The target is a non-canonical purine NTP pyrophosphatase from Actinomycetes.

Target sequence: MIDDVALITSNEGKAREYTLLLGREIVATSMDLIEIQSLDVVTVAEHKAADAYAKLRRPVLVDDSGLAVTAWNGLPGALSAHFLGAVGIPGLLAMAAGLPDRGASITTAIGYADATGVHVVAGTVHGTLTSVPRGSNGHSFDTVFIPAGGTQTFAEMPTERKNAISPRRRATDALRTHLTLARS

Starting minibinder sequence: DDLDDLYDEFMKLVSKFSPKQKSKEPRAIAIMAEKLYNGKFQGNPKKHLKMLIKALKKLEKNDDFDDDFD

In silico complex, binder last:
Amino acid sequence: MIDDVALITSNEGKAREYTLLLGREIVATSMDLIEIQSLDVVTVAEHKAADAYAKLRRPVLVDDSGLAVTAWNGLPGALSAHFLGAVGIPGLLAMAAGLPDRGASITTAIGYADATGVHVVAGTVHGTLTSVPRGSNGHSFDTVFIPAGGTQTFAEMPTERKNAISPRRRATDALRTHLTLARS
Amino acid sequence: DDLDDLYDEFMKLVSKFSPKQKSKEPRAIAIMAEKLYNGKFQGNPKKHLKMLIKALKKLEKNDDFDDDFD
């Protein structure tokens, strides 16, 4: 099932997170993958999984995550990591300043590929952008994103609380459901 | 500054990046700038395009990346 899967990432912290979320050891493998030019994290994850499987010839997991700002028609989407690398959190907030609709969502897409094909699942959390960064926990845009249903940013939460509701948690739950149905 | 003039300045800056660099931060900025220019963003397009130009100029001046890889 997931026992012989390689997670394609250069980030060891991600491998540890997947180990916790999936309840078994997940080994990270780093490799160069073809990066298609899509704004949709699901499409990017699908293509990355296919490329990784073609190269490794064993079951693989990939993921891709993105911030979608409603006022920006879902951008930066799959570009989020590179966008933040270019403008940082201060640039993101400066561009978001004065927006009448500060609605946003974060999506993590997981691509799984094996001999039967490529399967993609996703988890999405809706919320809002803050006007200033708050909190020091986590990474990426955690300091500026408040998930719906509360008042704290992800960065103001203990790791356990974030991991209980995160986009990656939702995506891994969907992955488990998908793999269970495919086996039955 | 006129929006068309700002976008022309932006495109000239983008053209200075190698194809490898364009597959990272400059590519992300270029797509955002194109959507902004074509009216796909809620916001102030002149203000935001100026910010993206500033970000590209900073990326162009970052010698640490290029110096360390020879």

All structures, and all gains, losses and neutral effects reported here, are computational estimates rather than measurements.

Against the target, E25Y/F41L makes for a worse predicted binder than the starting design. In binder helix 2, E25 lies against target H82, G85 and A86, and tyrosine gives up A86. In the following binder loop, F41 contacts target W72 and L75, while leucine reaches only W72. Either mutation could be responsible, and the starting design remains the parent.

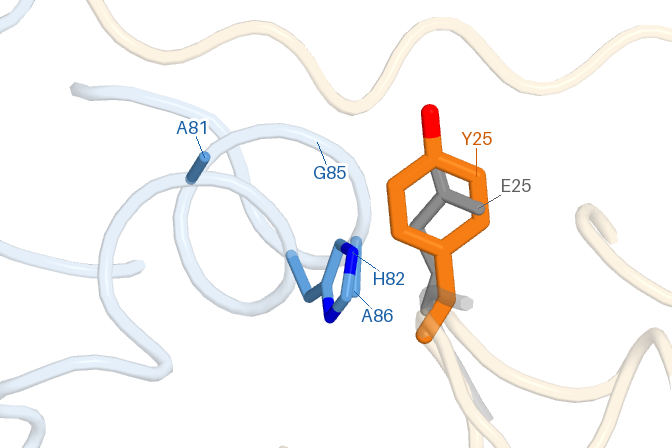
E25Y beside target A81, H82, G85 and A86, with the old side chain in gray, the new one in orange and target residues in blue. Only one of the repeated predictions is pictured each time, with dashes for its possible hydrogen bonds; the text goes by what most predictions agree on, which may be fewer bonds.

In silico, the E25N variant's affinity declines relative to the parent. Asparagine keeps only target H82, and the binder shifts, separating its K24 from H82 and its M32 from target L75 and P76. Some contacts form elsewhere, but the shorter side chain appears unable to span the surface that glutamate covers.

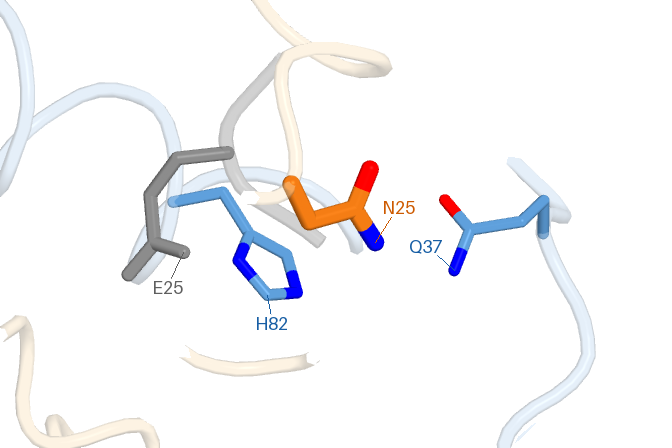
E25N with target Q37 and H82, the old binder overlaid on the new pose.

With M32L, predicted binding worsens. In helix 2, M32 rests on a hydrophobic patch formed by target L75, P76 and F83. Leucine keeps these and adds L79, while binder E25 loses target A86. The branched side chain may fit less comfortably than flexible methionine, despite touching more of the patch.

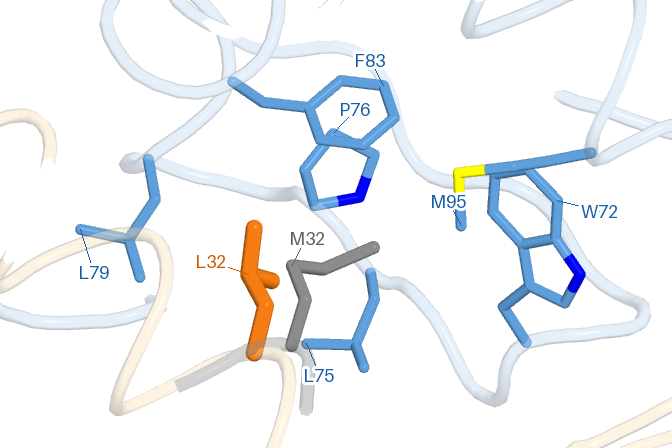
M32L among target W72, L75, P76, L79, F83 and M95.

Computed affinity after A55I is reduced. In helix 3, A55 only grazes target A86 and V87. Isoleucine packs against V87, but binder E25 loses target H82 and binder M51 loses target A94, suggesting that the added bulk disturbs the fit of both helices.

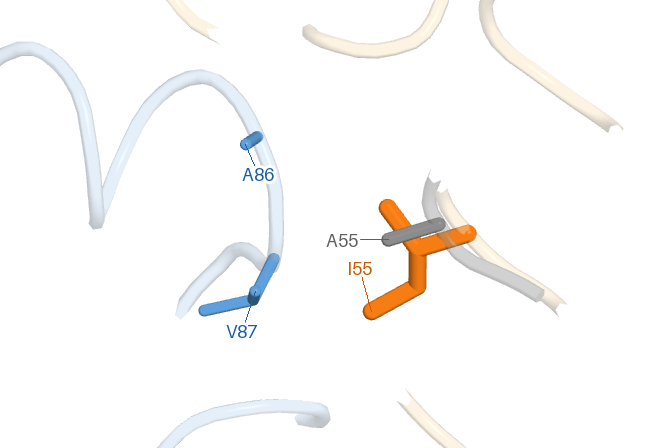
A55I beside target A86 and V87.

S23T leaves the design about as good a predicted binder as the parent. Serine and threonine at this loop position both make only glancing contact with target H82, so the extra methyl group appears to matter little. The mutation is not retained.

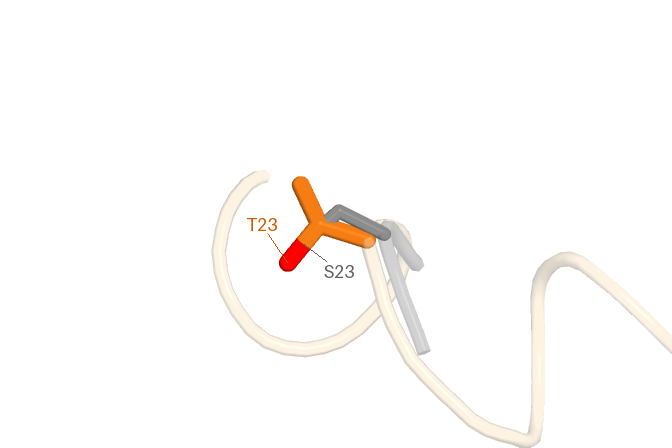
S23T, with no target residue close enough to be drawn.

The L52G variant's modelled affinity falls sharply. L52, in helix 3, lightly touches target F83, V87 and M95, and with glycine there the complex cannot be modelled with confidence. Glycine removes a hydrophobic side chain and tends to destabilize helices, so leucine may support the binder's fold as well as the interface.

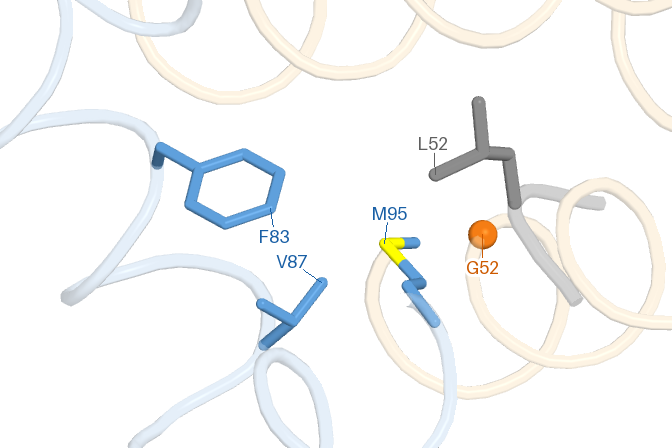
L52G with target F83, V87 and M95.

For A28V, the prediction is weaker binding. In helix 2, A28 sits against target H82, and valine extends to L79 and F83 as well. However, binder I31 loses target L79 and binder M32 loses target P76. The larger side chain probably gains its contacts at its neighbors' expense.

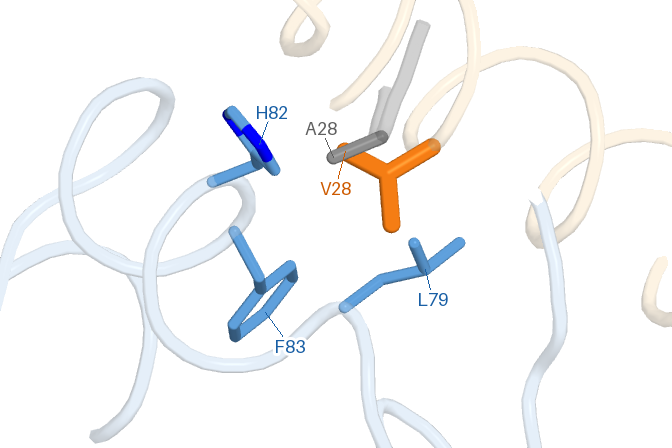
A28V against target L79, H82 and F83.

Predicted affinity after I31W/K40H is reduced. Tryptophan in helix 2 keeps isoleucine's contact with target L79 and adds Q37, S38 and L39. Loop residue 40 still hydrogen-bonds to target N73 through its backbone. These contacts do not account for the decline, and the mutations are not tested separately.

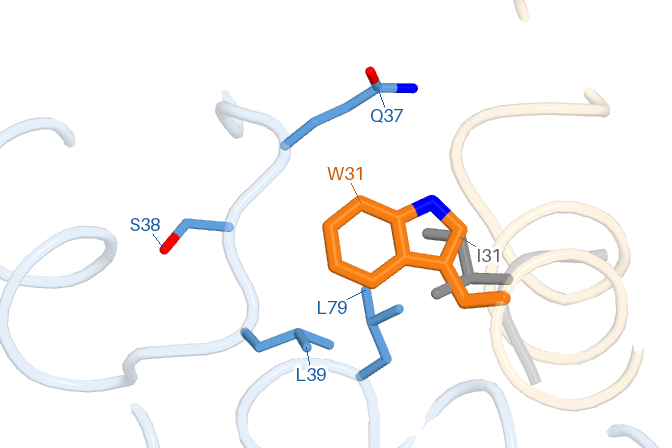
I31W with target Q37, S38, L39 and L79.

Against the target, F41M makes for a far better predicted binder. Methionine keeps phenylalanine's contact with target W72 but loses L75. The adjacent binder Q42 gains a backbone hydrogen bond to W72, and binder H48 moves its hydrogen bond from the backbone of target M95 to that of A94. A slimmer, unbranched side chain may let the binder loop settle more closely against the target loop. This variant becomes the parent.

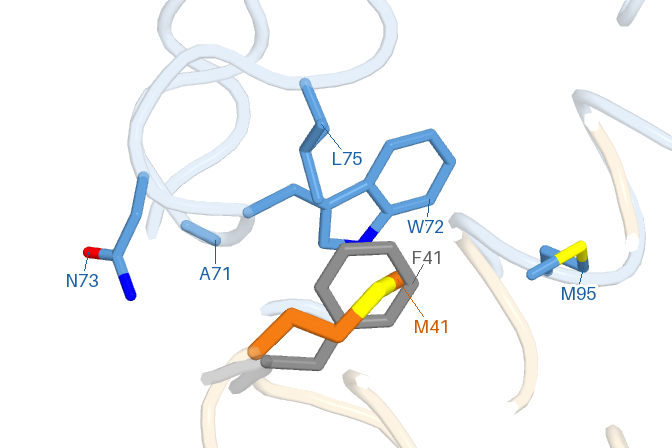
F41M with target A71, W72, N73, L75 and M95.

In silico, the M51I variant's affinity improves over the new parent. In helix 3, methionine contacts target G91 and M95, whereas isoleucine contacts A94 and M95. Binder K47 gains a hydrogen bond to the A94 backbone, binder H48 returns to the M95 backbone, and binder M41 reaches target L75. Although binder A28 loses target F83 and binder M32 loses target W72, the compact side chain seems to seat helix 3 better. M51I is carried forward alongside F41M.

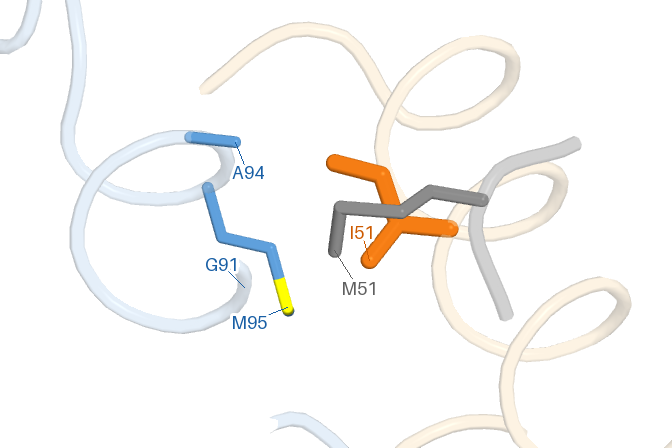
M51I beside target G91, A94 and M95.

With D67S, predicted binding holds about steady. Neither residue makes lasting contact with the target from the binder's C-terminal tail, which is consistent with this charge being dispensable. The parent is kept.

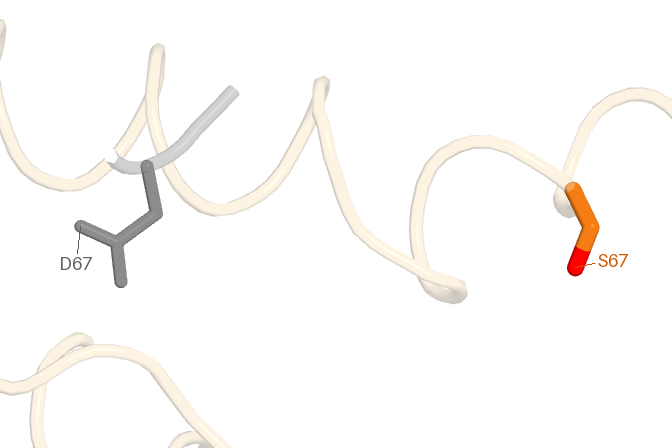
D67S, with the old binder overlaid on the new pose and no target residue close enough to be drawn.

Computed affinity after E25I is greatly reduced. Of glutamate's partners on the target, isoleucine keeps A86 and loses H82 and G85. As with asparagine, limited reach is a plausible cause, here compounded by branching close to the backbone.

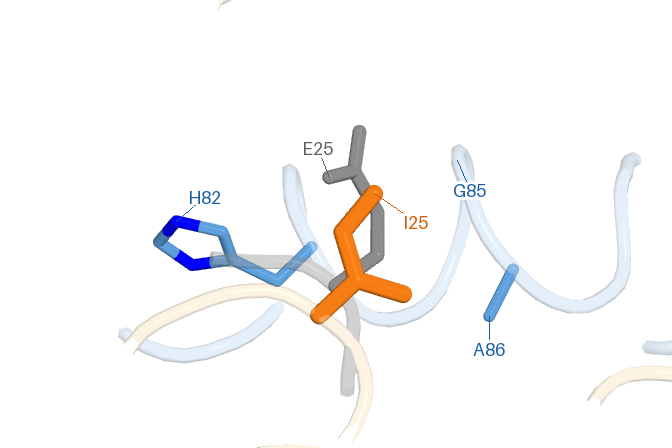
E25I with target H82, G85 and A86.

F69L gives an essentially unchanged predicted binder. In the tail, F69 just brushes target A81, and leucine has no stable partner. Binder A55 gains contact with target V87 without evident benefit, and the mutation is not retained.

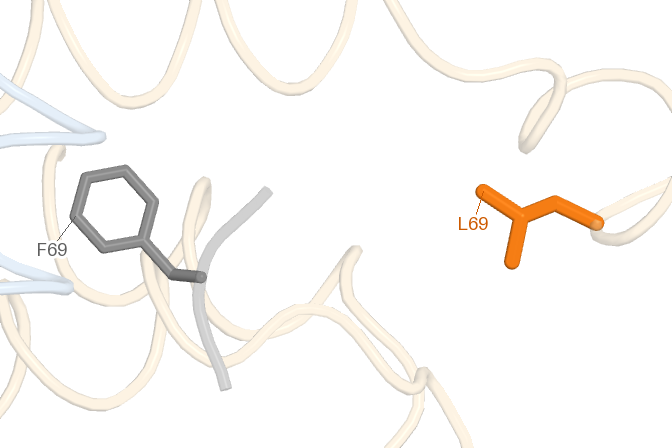
F69L, with the old binder overlaid on the new pose and no target residue close enough to be drawn.

The F69H variant's modelled affinity is on par with the parent. Histidine also gives up the marginal contact with target A81. Neither replacement has a clear effect, suggesting that position 69 contributes little, and phenylalanine stays.

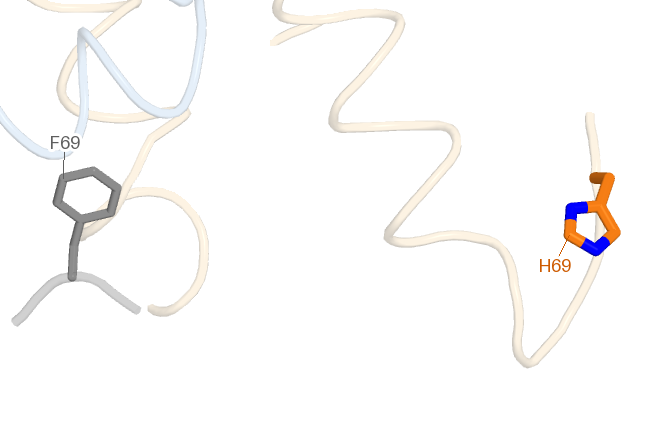
F69H, with the old binder overlaid on the new pose and no target residue close enough to be drawn.

For L36I/H48Q, the prediction is stronger binding. In helix 2, L36 has no stable target contact, while isoleucine lightly touches target M95. In helix 3, glutamine preserves both histidine's packing against M95 and its hydrogen bond to that residue's backbone. Binder A55 gains target A86, and binder K47 loses its hydrogen bond to target A94. A closer fit around M95 is possible, but neither mutation can be credited alone. Both enter the parent.

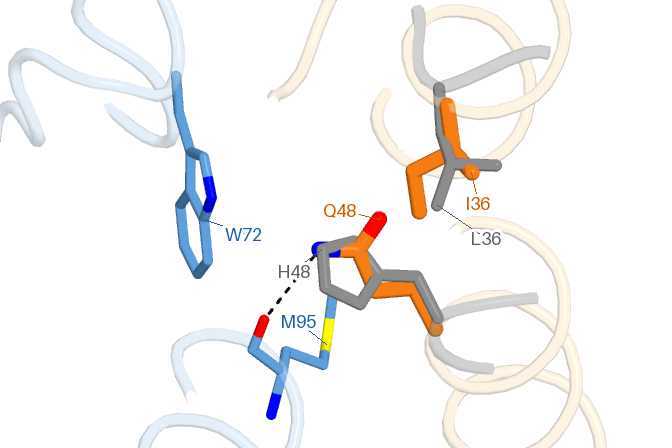
H48Q and L36I near target W72 and M95.

Predicted affinity after K24P/Q48R is reduced. Proline keeps lysine's contact with target H82 near the start of helix 2. Arginine still lies against target M95 but lacks glutamine's hydrogen bond, and binder A55 loses target A86. The missing bond is a plausible cause, although proline's constraint on the backbone could also contribute.

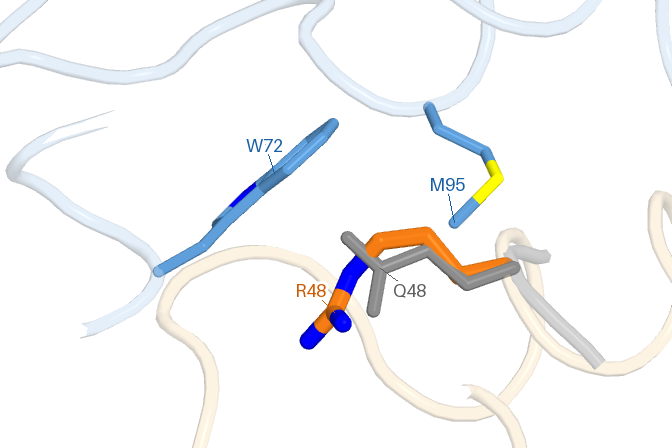
Q48R near target W72 and M95.

Against the target, A55W makes for a worse predicted binder. Tryptophan retains alanine's contact with target A86 and adds a hydrogen bond to its backbone, so lost contacts do not explain the result. Together with A55I, it suggests that this site accommodates bulk poorly.

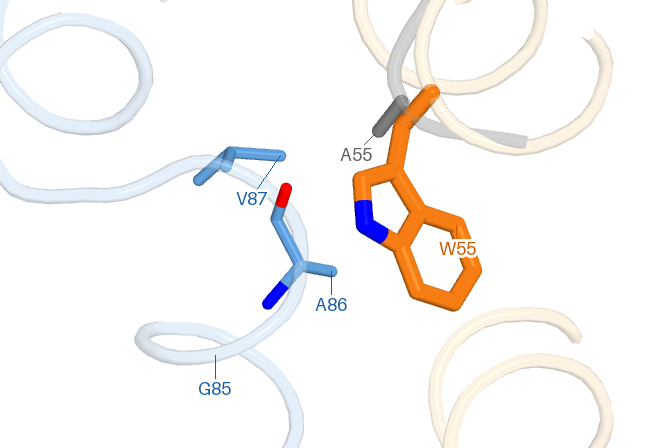
A55W beside target G85, A86 and V87.

In silico, the E25K variant's affinity roughly matches the parent's. Lysine covers target H82, G85 and A86 as glutamate does, although binder A55 loses A86. Tolerance of the charge reversal suggests that a long, flexible side chain matters more here than the sign of its charge. E25 is kept.

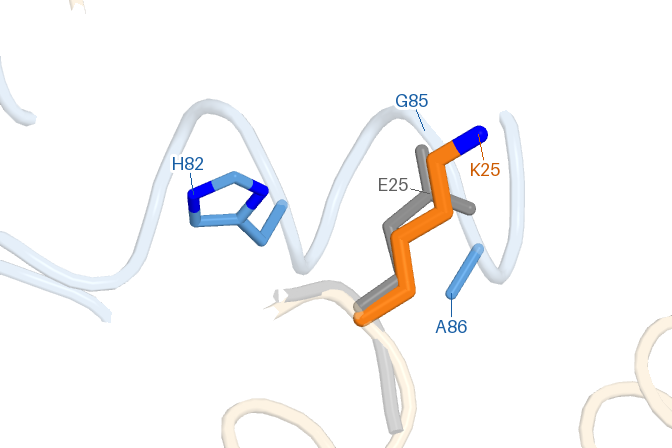
E25K against target H82, G85 and A86.

The best design overall carries L36I/F41M/H48Q/M51I. It is predicted to bind far better than the starting design, and its interface is modelled with confidence.

Final sequence: DDLDDLYDEFMKLVSKFSPKQKSKEPRAIAIMAEKIYNGKMQGNPKKQLKILIKALKKLEKNDDFDDDFD

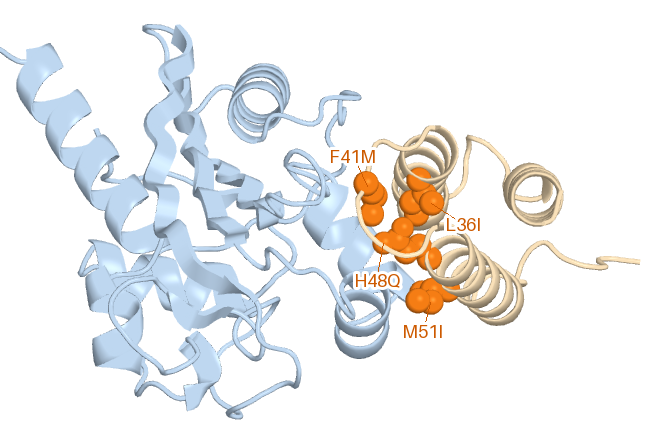
The final complex, with the target in pale blue, the binder in pale orange and the side chains that differ from the start as orange spheres.

The predictions favor a binder that fits closely over the target's largely hydrophobic surface at W72, L75, P76, L79, H82, F83, A86, V87 and M95. In binder helix 2, position 25 is best served by a long, flexible residue, glutamate or lysine, that spans target H82, G85 and A86. Alanine is preferred to valine at 28, and methionine to leucine at 32, where it lies across the target patch from W72 to F83. Binder K24, R27, I29, I31 and K35 complete this face.

In the binder loop, the predictions strongly favor methionine over phenylalanine at 41, against target W72 and L75, with the flanking K40 and Q42 making backbone hydrogen bonds to target A71, W72 and N73. In helix 3, they favor isoleucine at 51 against target V87, A94 and M95, leucine at 52 against M95, and a small alanine at 55 against A86. Position 48 appears to suit a side chain that can hydrogen-bond to the target M95 backbone, with glutamine favored in combination with binder I36.

The changes to avoid, by these predictions, are short or β-branched residues at binder position 25, glycine at 52 and added bulk at 28 or 55. The mutations tried at 23, 67 and 69 make little difference. Broader contact from a single side chain is an unreliable guide on this target, since it repeatedly accompanies weaker predicted binding.